Designing an antibody Fv against a phage protein

The site on this phage protein poses a problem of mixed chemistry. Aromatic, aliphatic and sulfur-bearing side chains lie among charged ones, across helix, strand and loop. An antibody must cover the nonpolar surface while leaving each polar group either a partner or access to water.

Target sequence: MARYRKKPVEIEAVRWTEDEPMCKLVDFANGLVKLDDVDQEFTVYDRLHDTWVKFEYGDWILKGIQGEFYPCRNDVFESTYEAVDA

Starting Fv: VH: QVQLQESGPGLVKPSETLSVTCTVSGGSVSIIGYAWGWIRQPPGKGLEWIGSINYNGSTNYNPSLKSRVTISVDTSKNQFSLKLSSVTAADTAVYYCARLMVDYLDRSGEFIPLGADHWGQGTLVTVSS VL: DIQMTQSPSTLSASVGDSVTITCRASQSISNLLAWYQQKPGKAPKLLIYKASSLVSGVPSRFSGSGSGTEFTLTISSLQPDDFATYYCQQSKSDLWTFGQGTKLEIK

Backbone model:
């Protein structure tokens, strides 16, 4: 099998924390957040996969390179991303 | 950009029901992360909280007004409304509708209001014979 | 119920001054306090939420601090546009309550 290296990209993300309340996540995701009636879980719409993906307090919402939104657990986020503040 | 506009009769007779409707544009009344509130201000006086309604229809009312207040949402018109029954001259005020920023502590749908980030321009309602 | 008390009730100051308005809660409200500015004939405008979080578009000369029962709004280098009435508001309890207001007047 051939091996490849992923091109480096910067993305925007917001984490649901005490400092970043739900209304900020909802605004970041262009309003594409809802509460699942059956499970009582928050979901964000990933238009690339046409699906609503569950997330919880402490998770990140990421804006992908195609403008899609999807969640990421903090442990995964910290292992794969770093801040790029200048 | 969210905009709010109050509408309703500016004059109400004592003992009747005060009714104000807020039309929301540039956003949905059903949006999670926000709630919808009513605040009033008697002429020359301070602000008084009336109550709120969230996206799922749960209401929260000022206890001093609770027996007389109904807040409702009409999602088909993107509006929310206030009804205040059995009014007296003391209910004369400017009535404001507002969007409330909220956060959620857990998955129960229970939320924490943070503040009103958008307001209508207000409508004066006078209670007079 | 949680009572909010503002001080002073009226404050006179000049353009270029720095002023501080205090808001006290009758019991702990953590950091669940908002500050509003209101000009005559207009709706209130949210300046600060969660005691110190500045709303986007609000000038940085506005700042808030405090937690528990005592909170302050500071306006540095006053501008003519800043002369208005300021209200604090707690959202810790189901019953939101406002302070009685502080009128900031030109000296």
């Amino acid at each position: 099998m051939a091996r490849y290296r992923k091109k480096p990209v910067e993305i925007e993300a917001v984490r649901w924390t005490e400092d970043e309340p739900m209304c900020k996540l909802v605004d970041f995701a262009n309003g594409l957040v809802k509460l699942d009636d059956v499970d009582q879980e928050f979901t964000v719409y990933d238009r690339l996969h046409d699906t609503w993906v569950k997330f919880e307090y402490g998770d990140w919402i990421l804006k992908g390179i195609q403008g899609e939104f999807y969640p990421c657990r903090n442990d995964v986020f910290e292992s794969t991303y770093e801040a790029v503040d200048a | 950009q969210v905009q709010l506009q109050e509408s309703g009769p500016g004059l109400v007779k004592p003992s009747e029901t005060l009714s104000v409707t807020c039309t929301v544009s540039g956003g949905s009344v059903s949006i999670i992360g926000y709630a919808w509130g009513w605040i009033r201000q008697p002429p020359g006086k301070g602000l008084e909280w009336i109550g709120s309604i969230n996206y799922n229809g749960s209401t929260n009312y000022n206890p001093s007004l609770k027996s007389r207040v109904t807040i409702s949402v009409d999602t088909s018109k993107n509006q929310f409304s206030l009804k205040l029954s059995s009014v007296t001259a003391a209910d004369t005020a400017v009535y404001y509708c507002a969007r409330l920023m909220v956060d959620y502590l857990d998955r129960s749908g229970e939320f924490i209001p943070l503040g009103a980030d958008h307001w209508g321009q207000g409508t004066l309602v006078t209670v007079s014979s | 119920d949680i009572q909010m008390t503002q001080s002073p009730s009226t404050l006179s100051a000049s353009v270029g001054d720095s002023v501080t308005i205090t808001c006290r809660a009758s019991q702990s409200i953590s950091n669940l306090l908002a500050w509003y500015q209101q000009k005559p004939g207009k709706a209130p405008k949210l300046l600060i939420y969660k005691a110190s979080s500045l709303v986007s578009g609000v000038p940085s000369r506005f700042s808030g601090s405090g937690s528990g029962t005592e909170f302050t709004l500071t306006i540095s280098s006053l501008q003519p546009d800043d002369f208005a009435t300021y209200y604090c508001q707690q959202s810790k309890s189901d019953l939101w309550t406002f302070g009685q207001g502080t009128k900031l007047e030109i000296k």

Every structure and every shift in binding described here comes from computation, not experiment. Residues are numbered sequentially along each chain, not by an antibody scheme. Each variant is made from, and compared with, the best design so far, called the incumbent.

(1) The heavy-chain swap G33R is expected to hurt badly. Gly33, in CDR-H1, only grazes target Met22, Cys23 and Val26, and with arginine there the complex cannot be modelled reliably. A long, charged side chain probably lacks room so near the target helix.

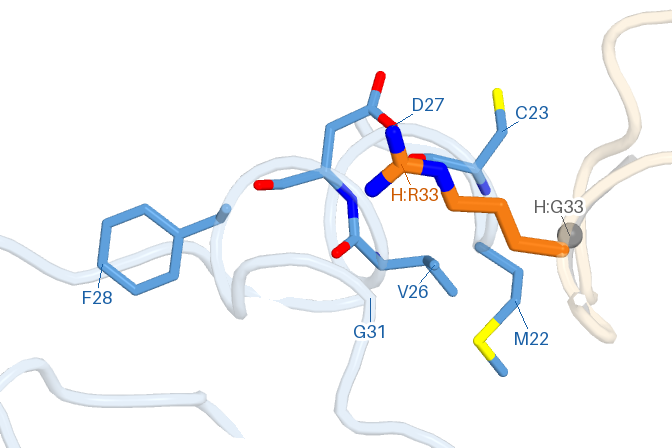
Heavy-chain G33R, laid onto the earlier design's pose near target Met22, Cys23 and Val26, with the old side chain gray, the new one orange and target residues blue. In every panel, a dashed line is a polar contact in that particular model; some don't hold up in repeat predictions, and the text doesn't count them.

(2) Heavy-chain M101K comes out far behind in the prediction. Met101, in CDR-H3, rests against target Cys23, whereas the lysine variant has no dependable placement. The two side chains have similar reach, so the likely cost is a charge brought into a nonpolar contact.

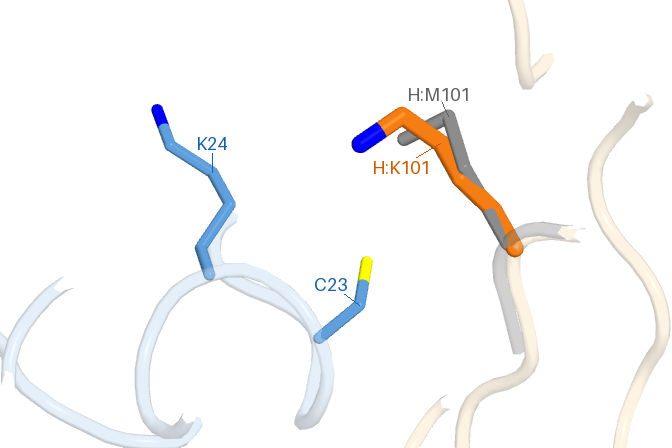
Heavy-chain M101K beside target Cys23 and Lys24.

(3) Light-chain N31P leaves predicted binding about level. Asn31, in CDR-L1, brushes target Glu18, and proline makes no lasting contact. That marginal touch appears to matter little, and the starting design stays.

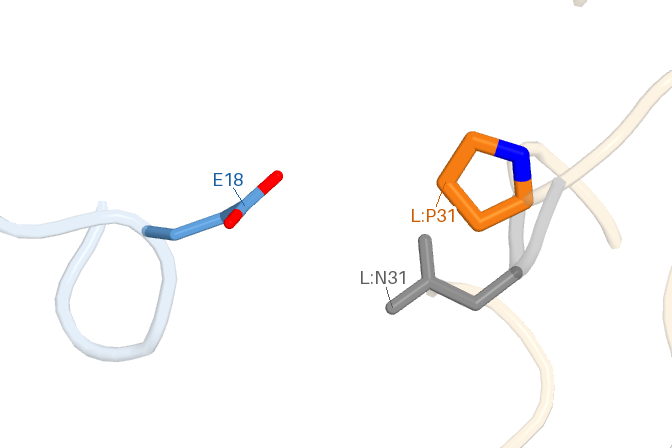
Light-chain N31P beside target Glu18.

(4) Together, heavy-chain I32Q and Y34R and light-chain N31R are predicted to destabilize the complex severely. In CDR-H1, Ile32 lies against target Val33, Lys34, Leu35 and Phe42, while Tyr34 covers target Cys23 and Asp27 and hydrogen-bonds to the latter. No trustworthy bound structure emerges. Replacing these side chains with more polar ones is a plausible cause, but no single swap can be blamed.

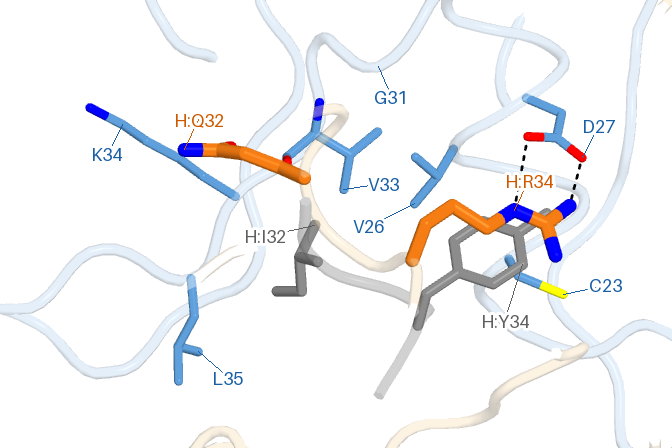
Heavy-chain I32Q and Y34R near target Cys23, Asp27, Val33 and Leu35.

(5) With heavy-chain G33A, the design falls far behind in the prediction. Glycine's faint contacts with target Met22, Cys23 and Val26 give way to an uncertain binding geometry. In these surroundings, even a methyl group seems hard to accommodate.

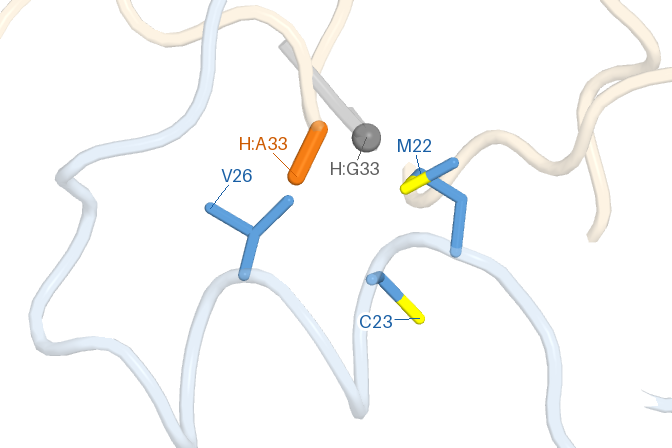
Heavy-chain G33A facing target Met22, Cys23 and Val26.

(6) Heavy-chain Y55R is expected to hurt. Tyr55, in CDR-H2, skims target Leu35, and arginine finds no steady partner. The backbone hydrogen bond between heavy-chain Val102 and target Cys23 also disappears, suggesting that a peripheral swap can disturb the centre of the interface.

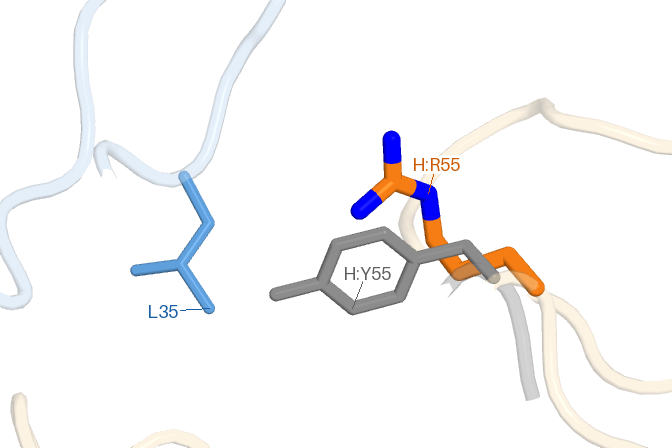
Heavy-chain Y55R beside target Leu35.

(7) A variant combining heavy-chain G33H, Y55F and R107H comes out far behind in the prediction. It replaces the glycine beside the target helix, the tyrosine near target Leu35, and a CDR-H3 arginine that forms a salt bridge with target Glu56. Its own contacts cannot be assigned with confidence. The earlier swaps at heavy-chain position 33 make histidine there a suspect, though its effect is not isolated.

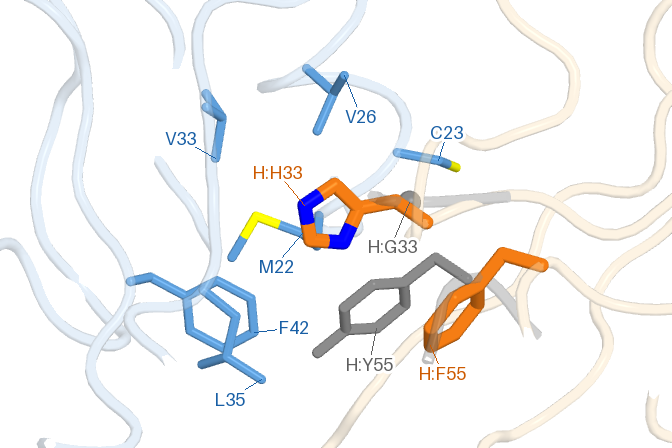
Heavy-chain G33H and Y55F near target Met22, Cys23, Val26 and Leu35.

(8) Light-chain Y49W is predicted to stabilize the complex. This framework tyrosine scarcely reaches target Lys24, whereas tryptophan lies against target Asp19 and Pro21. Heavy-chain Ile32 also gains contact with target Val26. The broader indole probably covers the target loop better, and proline rings make good partners for aromatic faces. This variant becomes the incumbent.

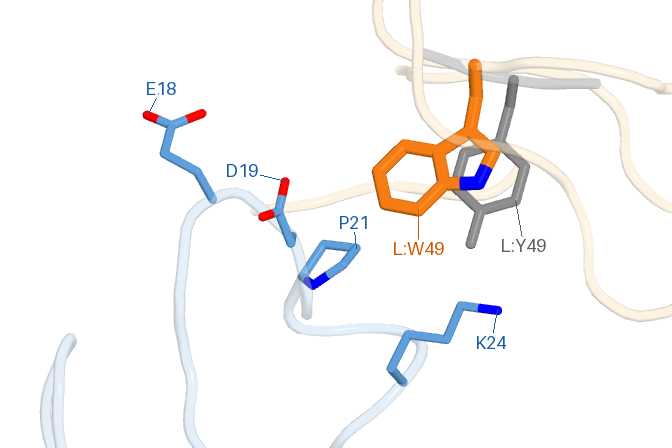
Light-chain Y49W among target Glu18, Asp19, Pro21 and Lys24.

(9) Pairing heavy-chain D103L with L105T is expected to hurt greatly. In CDR-H3, Asp103 touches target Pro21 and hydrogen-bonds to target Trp16 and the Met22 backbone, while Leu105 only brushes target Phe42. The variant cannot be placed reliably. A leucine side chain cannot make aspartate's hydrogen bonds, which is the likelier explanation, although neither swap is tested alone.

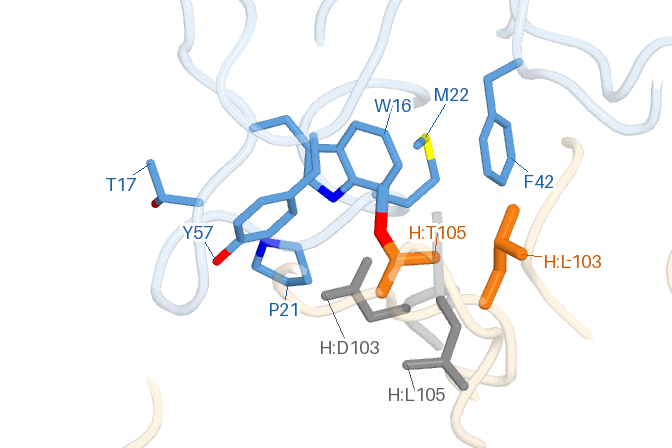
Heavy-chain D103L and L105T near target Trp16, Pro21, Met22 and Phe42.

(10) Heavy-chain G33A, now in the presence of light-chain Trp49, is again predicted to destabilize the complex strongly. This time alanine visibly presses on target Cys23 and Val26, which glycine only grazes, while light-chain Trp49 loses target Asp19. The closer contact may reflect crowding that shifts the antibody.

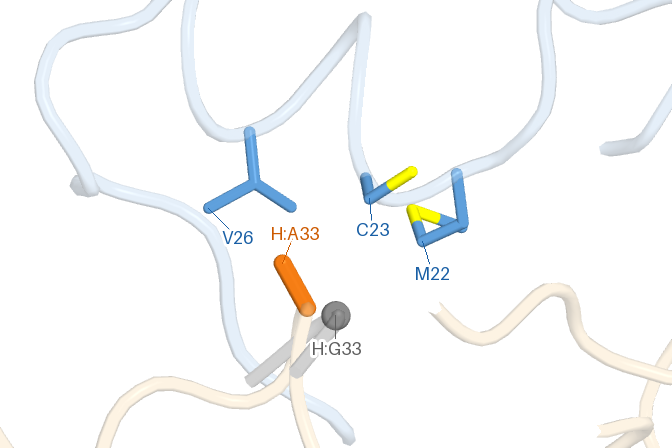
Heavy-chain G33A with target Met22, Cys23 and Val26.

(11) Heavy-chain G109R with light-chain S53V makes no appreciable difference in the prediction. Gly109, in CDR-H3, skims target Leu35 and Gln40. Arginine hydrogen-bonds to the target's Gln40 backbone, forms a salt bridge with its Glu41 and leans on its Phe42. In the light chain, CDR-L2 position 53 gives up a slight contact with target Asp19, and Trp49 loses that residue too. Gains and losses may cancel, or the new contacts may be worth little. Neither swap is kept.

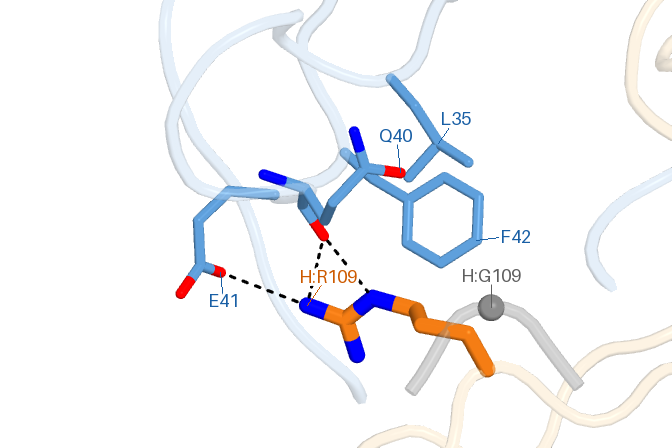
Heavy-chain G109R among target Leu35, Gln40, Glu41 and Phe42.

(12) Heavy-chain G33A and V102G together come out ahead in the prediction. Where glycine grazes target Cys23 and Val26, Ala33 settles against target Met22 and Cys23, and heavy-chain Ile31 gains contact with target Gly31. Gly102, in CDR-H3, keeps the backbone hydrogen bond to target Cys23, which needs no side chain. Only V102G separates this design from variant 10, so removing valine rescues the alanine design, perhaps by freeing space or relaxing the loop. Whether alanine itself contributes is unknown. Both swaps are carried forward.

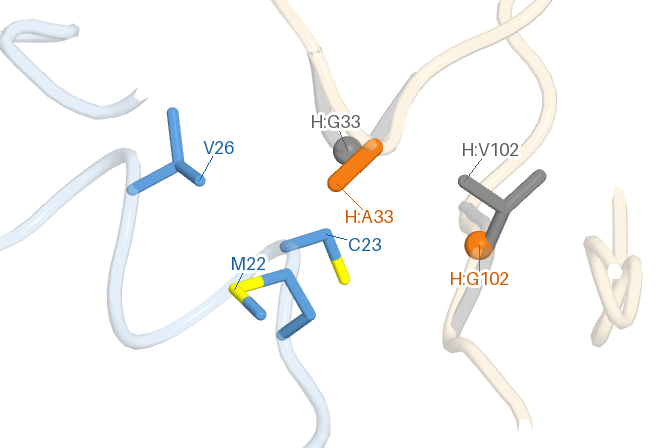
Heavy-chain V102G and G33A beside target Met22, Cys23 and Val26.

(13) The heavy-chain swaps I32H, Y34L and Y104I are expected to hurt severely. In the incumbent, Ile32 meets target Val26, Val33, Lys34 and Phe42, Tyr34 engages target Cys23 and Asp27, and Tyr104 of CDR-H3 covers target Met22 and Phe42. The variant yields no credible bound arrangement. Lost aromatic surface, the missing hydroxyl for target Asp27 and a more polar residue in place of isoleucine could all contribute.

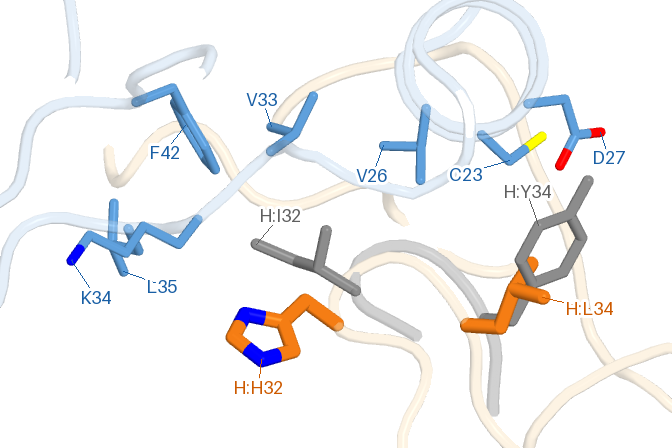
Heavy-chain I32H and Y34L, laid onto the earlier design's pose near target Cys23, Val26, Asp27 and Val33.

(14) Heavy-chain Y104F, G109Y and P113L, all in CDR-H3, are together predicted to stabilize the complex. Phe104 keeps target Met22 and Phe42 and adds Trp16, nonpolar neighbours that may suit a ring without a hydroxyl. Tyr109 spreads over target Trp16, Leu35, Gln40 and Phe42, where glycine has no lasting contact. Neither Pro113 nor Leu113 steadily engages the target. Elsewhere in the heavy chain, Ile31 loses target Gly31 and Ile32 loses target Phe42. All three swaps enter the incumbent.

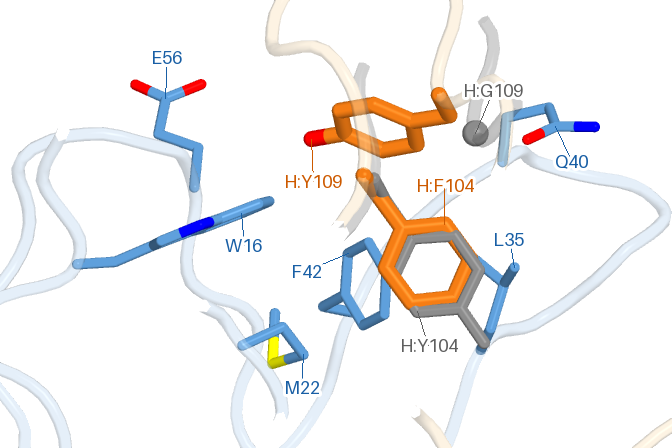
Heavy-chain Y104F and G109Y among target Trp16, Met22, Leu35, Gln40 and Phe42.

(15) The heavy-chain reversion Y109G comes out about even in the prediction. Tyrosine's contacts with target Trp16, Leu35, Gln40 and Phe42 vanish and glycine replaces none, so the contacts do not explain the result. The preceding gain therefore probably stems from Y104F, P113L or both. The incumbent keeps Tyr109.

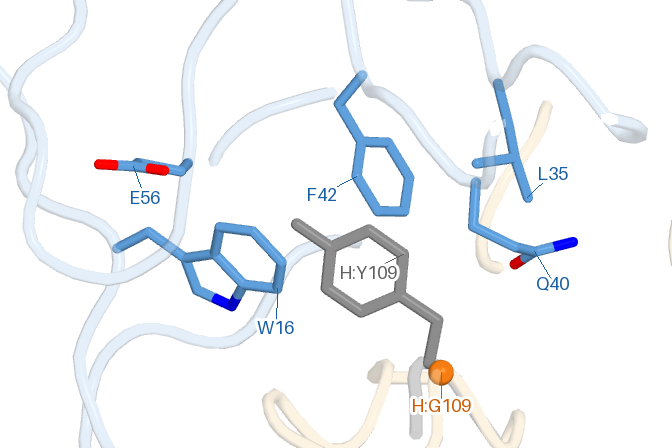
Heavy-chain Y109G near target Trp16, Leu35, Gln40 and Phe42.

The best design overall is variant 14, which carries heavy-chain G33A, V102G, Y104F, G109Y and P113L and light-chain Y49W. It comes out far ahead of the start in the prediction, with a confidently modelled interface.

Final Fv: VH: QVQLQESGPGLVKPSETLSVTCTVSGGSVSIIAYAWGWIRQPPGKGLEWIGSINYNGSTNYNPSLKSRVTISVDTSKNQFSLKLSSVTAADTAVYYCARLMGDFLDRSYEFILLGADHWGQGTLVTVSS VL: DIQMTQSPSTLSASVGDSVTITCRASQSISNLLAWYQQKPGKAPKLLIWKASSLVSGVPSRFSGSGSGTEFTLTISSLQPDDFATYYCQQSKSDLWTFGQGTKLEIK

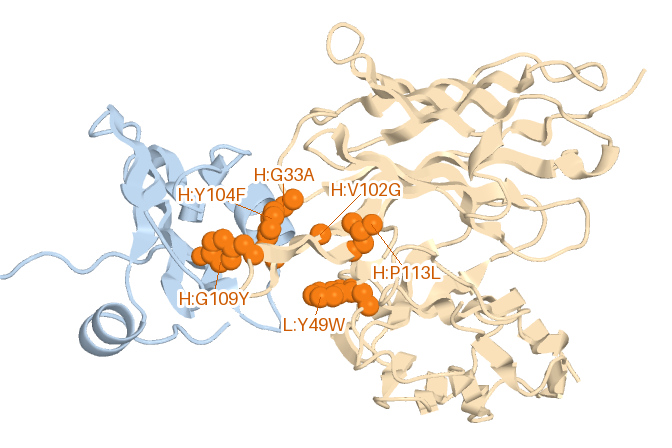
The whole final complex, with the target pale blue, the binder pale orange and side chains that differ from the start as orange spheres.

The predictions favor a binder whose CDR-H1 and CDR-H3 fit closely around target Met22 and Cys23. In the heavy chain, nonpolar Ile31 and Ile32 cover target Val26 and the nearby strand, Met101 meets target Cys23, and an aromatic ring at position 104 faces target Trp16, Met22 and Phe42. The favored polar groups have specific partners: heavy-chain Tyr34 with target Asp27, heavy-chain Asp103 with target Trp16 and the Met22 backbone, and the backbone of heavy-chain residue 102 with target Cys23. Several of these preferences rest only on modelled contacts or combined swaps. In the light chain, tryptophan at position 49 is favored over target Pro21, while Lys50 hydrogen-bonds to the backbone of target Glu18.

Heavy-chain position 33 is best kept small, with alanine favored only alongside Gly102. The predictions disfavor positive charge at heavy-chain positions 33, 55 and 101, as well as combinations that remove heavy-chain Tyr34 or Asp103. Heavy-chain position 109 tolerates glycine, arginine or tyrosine, and added contacts there bring no clear gain in predicted binding.